The binder covers a surface of a thioredoxin domain-containing protein from Candidatus Kryptonia that is built largely from two cysteine-bearing loops. One carries an aspartate and runs into a helix presenting a proline and a lysine. The other carries an isoleucine and lies beside a strand with aromatic side chains.

Target sequence: MKIQFLYFSDCPNHKKARENLLEAIEKARIKDYHIEEIEIKTEEEALKYKFPGSPTIRVNGVDVDPSYMDSGNYGMTCRIYKINGQFYGAPTVEMIKEALEDASFYEGIKEVGGCC

Starting antibody Fv: VH: DVQLQESGPSLVKPSQTLSLTCSVTGDSISRTAWSWIRKFPGNRLEYMGYVYILGLTYYNPSLKSRISITRDTSKNQYYLDLNSVTTEDTATYYCANYSLRYWGQGTLVTVSA VL: DIVLTQSPATLSVTPGNSVSLSCRASQSVDTSLHWYQQKSHESPRLLIKYASTLESGIPSRFRGRGRGTRFRLSINSVETEDFGMYFCQQSRDDPTTFGGGTKLEIK

This is the structural model for those sequences.
Amino acid sequence: MKIQFLYFSDCPNHKKARENLLEAIEKARIKDYHIEEIEIKTEEEALKYKFPGSPTIRVNGVDVDPSYMDSGNYGMTCRIYKINGQFYGAPTVEMIKEALEDASFYEGIKEVGGCC
Amino acid sequence: DVQLQESGPSLVKPSQTLSLTCSVTGDSISRTAWSWIRKFPGNRLEYMGYVYILGLTYYNPSLKSRISITRDTSKNQYYLDLNSVTTEDTATYYCANYSLRYWGQGTLVTVSA
Amino acid sequence: DIVLTQSPATLSVTPGNSVSLSCRASQSVDTSLHWYQQKSHESPRLLIKYASTLESGIPSRFRGRGRGTRFRLSINSVETEDFGMYFCQQSRDDPTTFGGGTKLEIK
């Protein structure tokens, strides 16, 4: 399972997002994973990684926010998550956990008798 | 280039509210987080807090009942209000971006009767 | 709060000599430790970010190293423009905190 953690240093929530990611991994009981941390330092890098704002977490290339639509708006900016009518500066533990569980289920379908 | 400039009164009486403005040029404040820091006599630096997108904030717990940080994106300014000041709030006040790379020049605020 | 302790409080040096400044954290900050210079009547100037990364425009005679709780700032061949205050700052935990500073002065 490949996890990408993208952030921009002028946005505060990447610390919280990293904590939430680690907690979600533990709660989803994911054993085989790799976290690639990518600091976005330039607008060119934001374009290269299709970075919509800080923080961004992808599991097997898929954004953890199920409502995310790639609009082509990339930049060195902060990101807001809208969850049940409330705004958050980072993906919640539950949002990340559901994305991890979905990815784990899909991998399990490909391997009959594989661990969840 | 990003530039920050503090403005406001240099003298505030005890029990009043200390109010400062940070004017930012060369970048929009709407997309990132912006900070207030102060330096006391004797060179002690204290991080006060930041304002973030949609007006979300973080305040140092040492100040949280007294501090308010707000912004006006149409003016590209953000503000510090510190309530119920005492002479111990005498300090040089700085605005800065969140990563503390860009700083204003600082403004000395004296709290004195 | 994470306490940063800088030593020495004052360091007297003849220009051309090299110096090393210490910053110790009360708990691990990993590499989230940054160094600033502040001259009289000026705002702080970022020198080193994330323990060892030189900020753009800062002379290469400045070098940072460390991880965890022990950090050093080195200045190779001190120049007259280097005299002033030096602060470390941690960004590991909120609130962000600063060391008490080291004054670098001419001997």

All structures and outcomes here come from computation, and none has been measured in an experiment. Binder residues carry H: for the heavy chain or L: for the light chain, while target residues have no prefix. Numbering runs sequentially along each chain.

## Mutant 1: H:R31S, H:N97E and H:Y98I

Calculations indicate that H:R31S, H:N97E and H:Y98I together strongly disfavor complex formation. In the starting design, H:Arg31 rests against Thr77 and forms backbone hydrogen bonds with Thr77 and Cys78. In CDR-H3, H:Asn97 hydrogen-bonds to Asp10, and H:Tyr98 lies across Asp10, Cys11 and Pro12.

The mutant cannot be placed reliably on the target. A glutamate near Asp10 may be repelled, and isoleucine lacks tyrosine's broad face, but the effects cannot be separated. The starting sequence remains the working design.

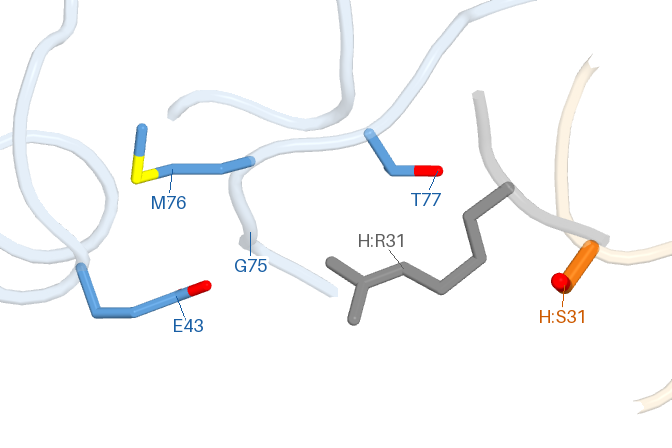
H:R31S near Glu43, Gly75, Met76 and Thr77, with the old side chain in gray, the new one in orange and target residues in blue. These views use one predicted model apiece and draw its polar contacts as dashes; only those that persist from model to model count as bonds in the text.

## Mutant 2: H:T32M, H:Y52F and H:Y98W

The predicted outcome of H:T32M, H:Y52F and H:Y98W is a large loss of binding. Beforehand, H:Thr32 touches Phe8 and Cys78, H:Tyr52 spans Pro12 and Cys78, and H:Tyr98 covers Asp10 through Pro12. Methionine and tryptophan add bulk that may crowd this patch, although no dependable model emerges to show which replacement matters. None is kept.

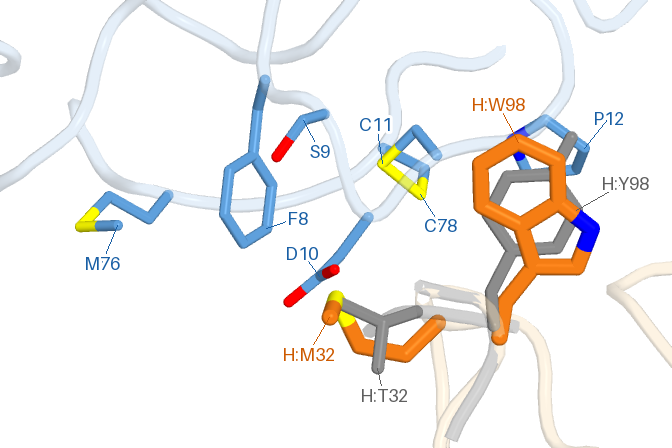
H:Y98W and H:T32M beside Phe8 through Pro12, Met76 and Cys78.

## Mutant 3: H:A33K

With H:A33K, modelled binding gets much worse. The methyl group of H:Ala33 in CDR-H1 sits against Pro12, and the lysine version finds no convincing fit. A long, charged side chain probably has no room so close to the proline ring, and alanine stays.

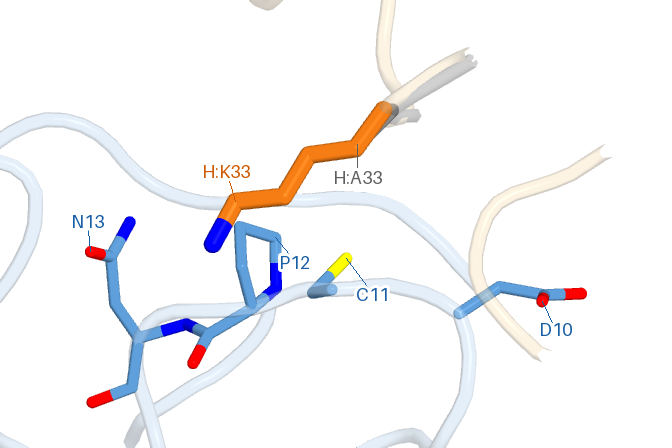
H:A33K laid onto the working design's pose, with Asp10, Cys11, Pro12 and Asn13.

## Mutant 4: H:I53E

Engineered into the working design, H:I53E is predicted to loosen binding. H:Ile53 in CDR-H2 contacts Cys78, Arg79 and Ile80, whereas glutamate reaches only Ile80 and forms no salt bridge with Arg79. An unpaired charge beside nonpolar side chains is a plausible cost. The replacement is dropped.

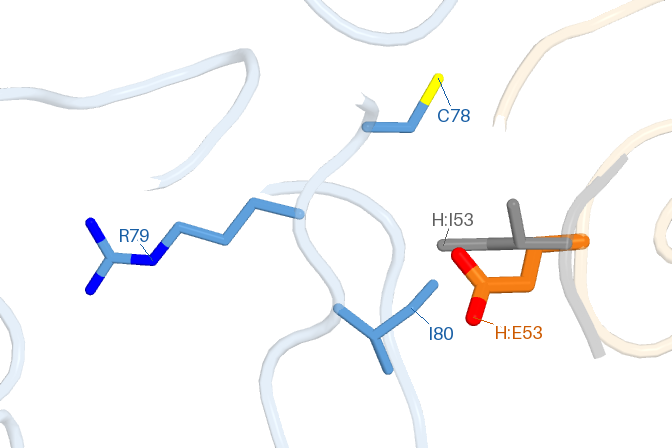
H:I53E next to Cys78, Arg79 and Ile80.

## Mutant 5: L:S91F

Calculations indicate that L:S91F is roughly neutral toward complex formation. Serine and phenylalanine at this CDR-L3 position both make a backbone hydrogen bond to Lys15, which likely explains why the side chain matters so little. The ring adds no contact and is not carried forward.

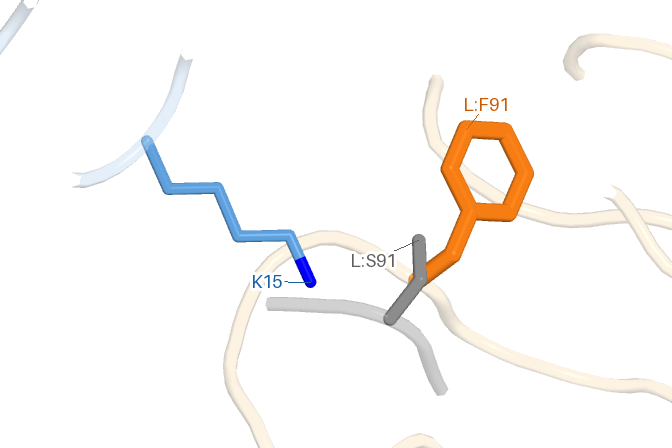
L:S91F with the target's Lys15.

## Mutant 6: H:Y98R

The computed outcome of H:Y98R is a steep loss of binding. Tyrosine covers Asp10, Cys11 and Pro12, while arginine leaves the binder's placement uncertain. Although arginine could in principle pair with Asp10, the result suggests that an aromatic ring against this loop is worth more than a complementary charge. Tyrosine is retained.

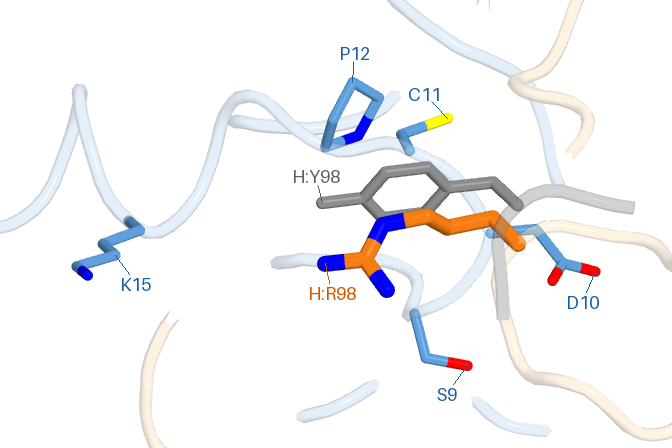
H:Y98R alongside Ser9 through Pro12 and Lys15.

## Mutant 7: L:Y50F

When it comes to L:Y50F, predicted binding stays about where it was. L:Tyr50 in CDR-L2 only grazes Ser9, and phenylalanine makes no consistent contact. The hydroxyl appears to contribute little at this edge of the interface, and the working design is unchanged.

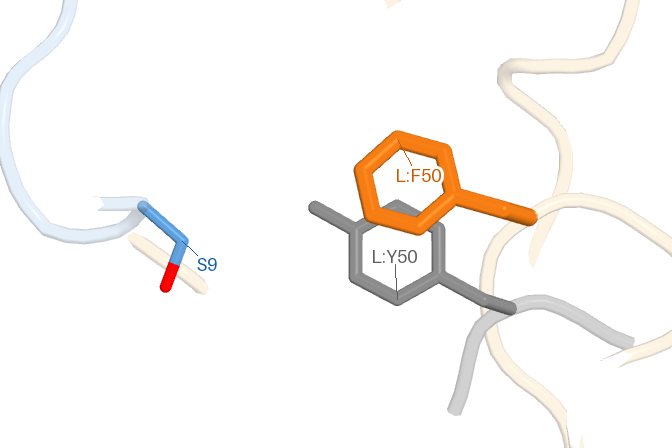
L:Y50F with the target's Ser9.

## Mutant 8: H:I53S

Introduced into the working design, H:I53S largely preserves modelled binding. Serine gives up isoleucine's contacts with Cys78 and Arg79 and keeps Ile80, just as glutamate does. Because only glutamate is penalized, its charge or length is a likelier cause than the lost packing. Serine offers no advantage and is not adopted.

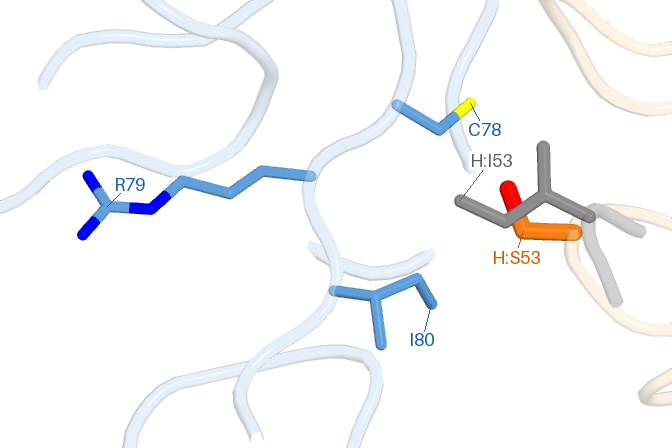
H:I53S next to Cys78, Arg79 and Ile80.

## Mutant 9: H:R31K, H:T32I and H:Y58D

Calculations indicate that H:R31K, H:T32I and H:Y58D together favor complex formation. H:Lys31 keeps arginine's packing against Thr77 and its backbone bonds to Thr77 and Cys78. H:Ile32 meets Phe8 and Asp10, where threonine meets Phe8 and Cys78. Neither H:Tyr58 nor H:Asp58 engages the target consistently.

CDR-H3 also gains contacts: H:Asn97 now presses against Asp10, and H:Tyr98 adds a backbone hydrogen bond to Asp10 and a hydrogen bond to Lys15. A more hydrophobic neighbor for Phe8 may help seat the loops, but no single replacement can be credited. All three enter the working design.

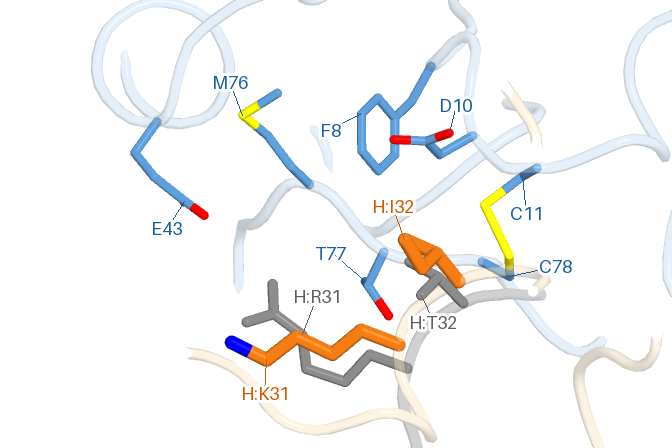
H:R31K and H:T32I among target residues including Phe8, Asp10, Thr77 and Cys78.

## Mutant 10: H:Y50I

The expected outcome of H:Y50I is a major loss of binding. H:Tyr50 in CDR-H2 lies against Pro12, and the isoleucine mutant has no well-defined complex. Aromatic faces pair well with proline rings, so hydrophobicity alone may be insufficient here. The replacement is discarded.

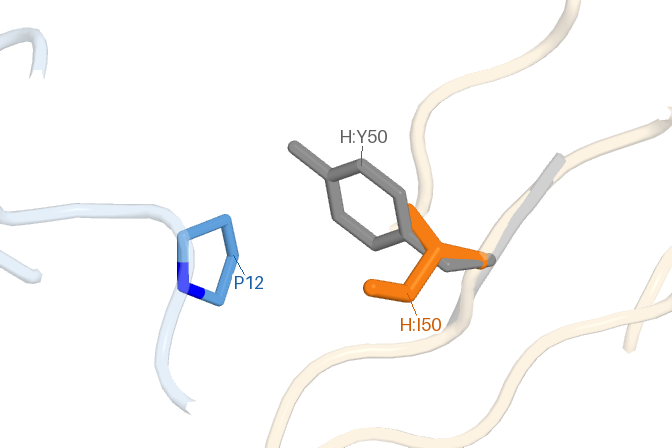
H:Y50I laid onto the working design's pose, with Pro12.

## Mutant 11: H:Y52V, H:Y98K and L:D94E

With H:Y52V, H:Y98K and L:D94E combined, computed binding gets far worse. In the current working design, H:Tyr52 touches Pro12 and Asn13 and hydrogen-bonds to the latter. H:Tyr98 engages Asp10 through Pro12 as well as Lys15, and L:Asp94 forms a salt bridge with Lys15.

The mutant's contacts cannot be assigned with confidence. Losing the H:Tyr98 ring is a reasonable suspect given H:Y98R, though the other replacements may contribute. All are set aside.

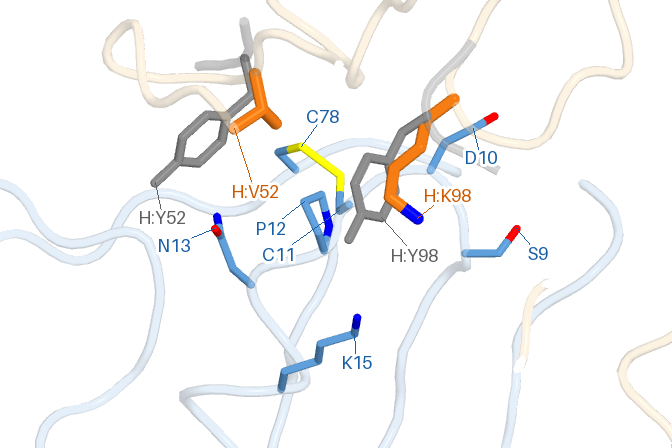
H:Y98K and H:Y52V with Ser9 through Asn13, Lys15 and Cys78.

## Mutant 12: H:Y50N

Built into the working design, H:Y50N sharply loosens predicted binding. The ring that meets Pro12 gives way to a small amide, and no reliable arrangement results. With both a polar and an aliphatic substitute faring badly, the aromatic surface looks important, and H:Tyr50 stays.

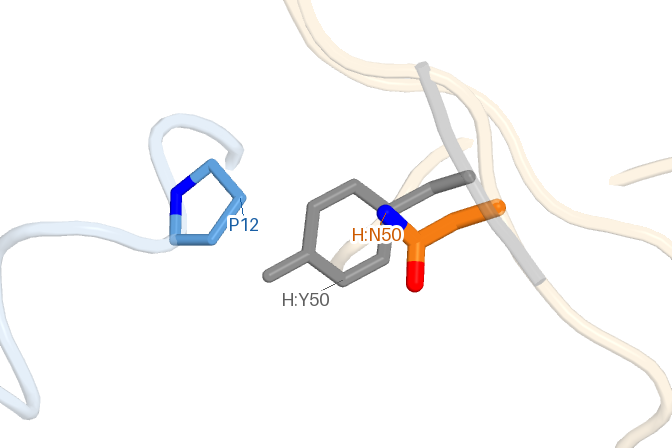
H:Y50N with the target's Pro12.

## Mutant 13: H:A33H

Calculations indicate that H:A33H strongly disfavors the complex. H:Ala33 by now makes a backbone-to-backbone hydrogen bond with Asp10 besides touching Pro12. Histidine, like lysine, yields no trustworthy placement, which suggests that bulk prevents this close approach. Alanine is kept.

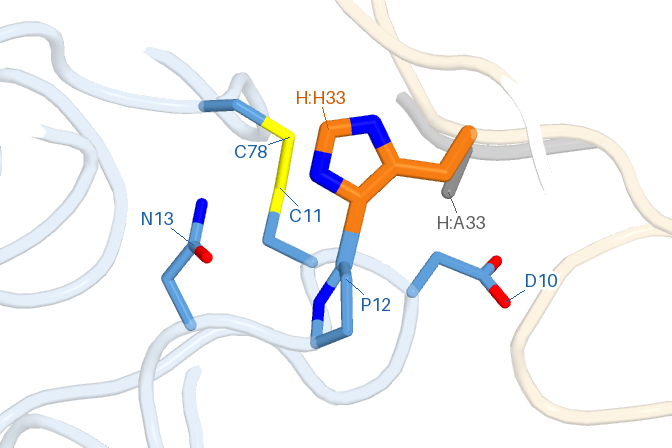
H:A33H near Asp10 through Asn13 and Cys78.

## Mutant 14: L:D94K

The modelled outcome of L:D94K is a large loss of binding. The replacement puts a positive charge where L:Asp94 pairs with Lys15, and the binder no longer settles into a clear position. Exchanging attraction for repulsion is the likely reason. The working design keeps its aspartate.

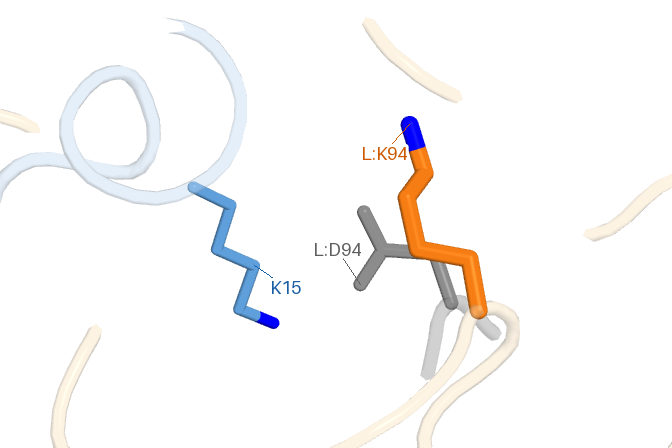
L:D94K laid onto the working design's pose, with Lys15.

## Mutant 15: H:Y52D

When it comes to H:Y52D, predicted binding gets better. Tyrosine leans on Pro12 and Asn13 and hydrogen-bonds to Asn13, whereas aspartate only brushes them. Nearby, H:Leu54 gains a contact with Tyr88. Removing the ring may let CDR-H2 settle toward the target's strand, although the direct contacts of H:Asp52 do not explain the gain. The replacement joins the working design.

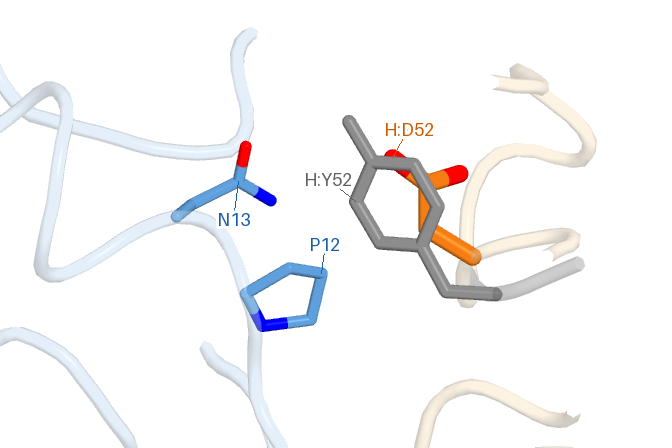
H:Y52D beside Pro12 and Asn13.

## Mutant 16: H:I53V

Engineered into the working design, H:I53V is predicted to tighten binding. Isoleucine at this stage contacts Cys78 and Ile80, and valine does the same. The shorter branched side chain may fit more comfortably, but the contacts leave the reason open. Valine is carried forward.

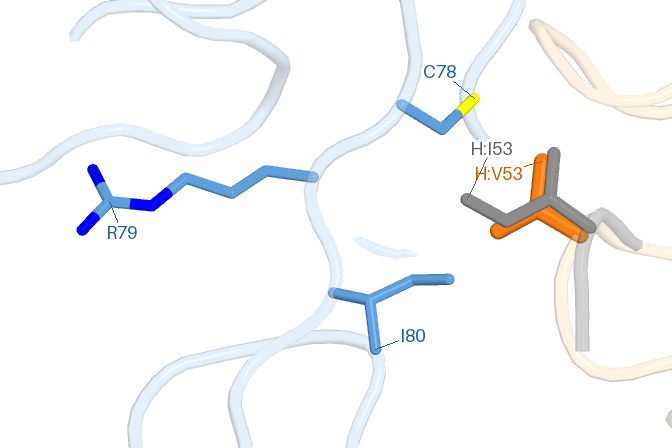
H:I53V next to Cys78, Arg79 and Ile80.

## The resulting design

The best design overall carries H:R31K, H:T32I, H:Y52D, H:I53V and H:Y58D with an unchanged light chain, and its predicted binding is far better than that of the starting Fv.

Final sequence: VH: DVQLQESGPSLVKPSQTLSLTCSVTGDSISKIAWSWIRKFPGNRLEYMGYVDVLGLTDYNPSLKSRISITRDTSKNQYYLDLNSVTTEDTATYYCANYSLRYWGQGTLVTVSA VL: DIVLTQSPATLSVTPGNSVSLSCRASQSVDTSLHWYQQKSHESPRLLIKYASTLESGIPSRFRGRGRGTRFRLSINSVETEDFGMYFCQQSRDDPTTFGGGTKLEIK

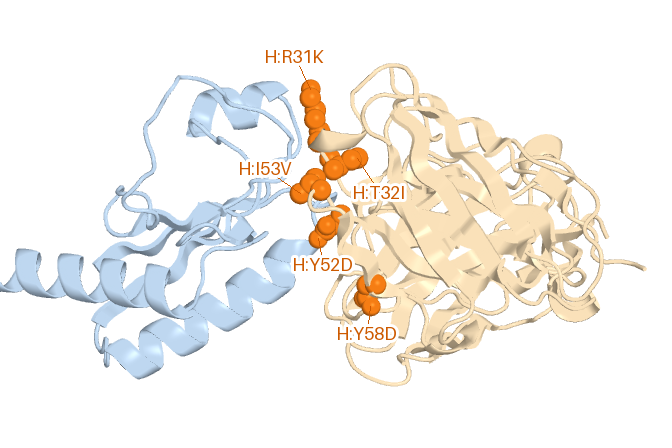
The whole final complex, with the target in pale blue, the binder in pale orange and side chains that differ from the start as orange spheres.

## What this target wants

The predictions favor a binder that closely surrounds Asp10 through Pro12. In the confidently modelled final complex, H:Tyr50, H:Tyr98 and the small H:Ala33 gather around Pro12. Asp10 takes hydrogen bonds from H:Ala33, H:Asn97, H:Tyr98 and H:Ser99. Lys15 pairs with the acidic L:Asp94, supported by H:Tyr98 and the backbone of L:Ser91.

Across the rest of the site, the models favor backbone bonding from H:Lys31 to Thr77 and Cys78, together with aliphatic packing. H:Ile32 meets Phe8, Asp10 and Cys78, H:Val53 meets Cys78 and Ile80, and H:Leu54 reaches Ile80, Phe87 and Tyr88. Aspartate is preferred to tyrosine at H:52 despite touching the target less, while L:50 and L:91 accept phenylalanine without benefit.

The same predictions argue against bulk at H:33, removing the aromatic ring at H:50 or H:98, glutamate at H:53 and a positive charge at L:94.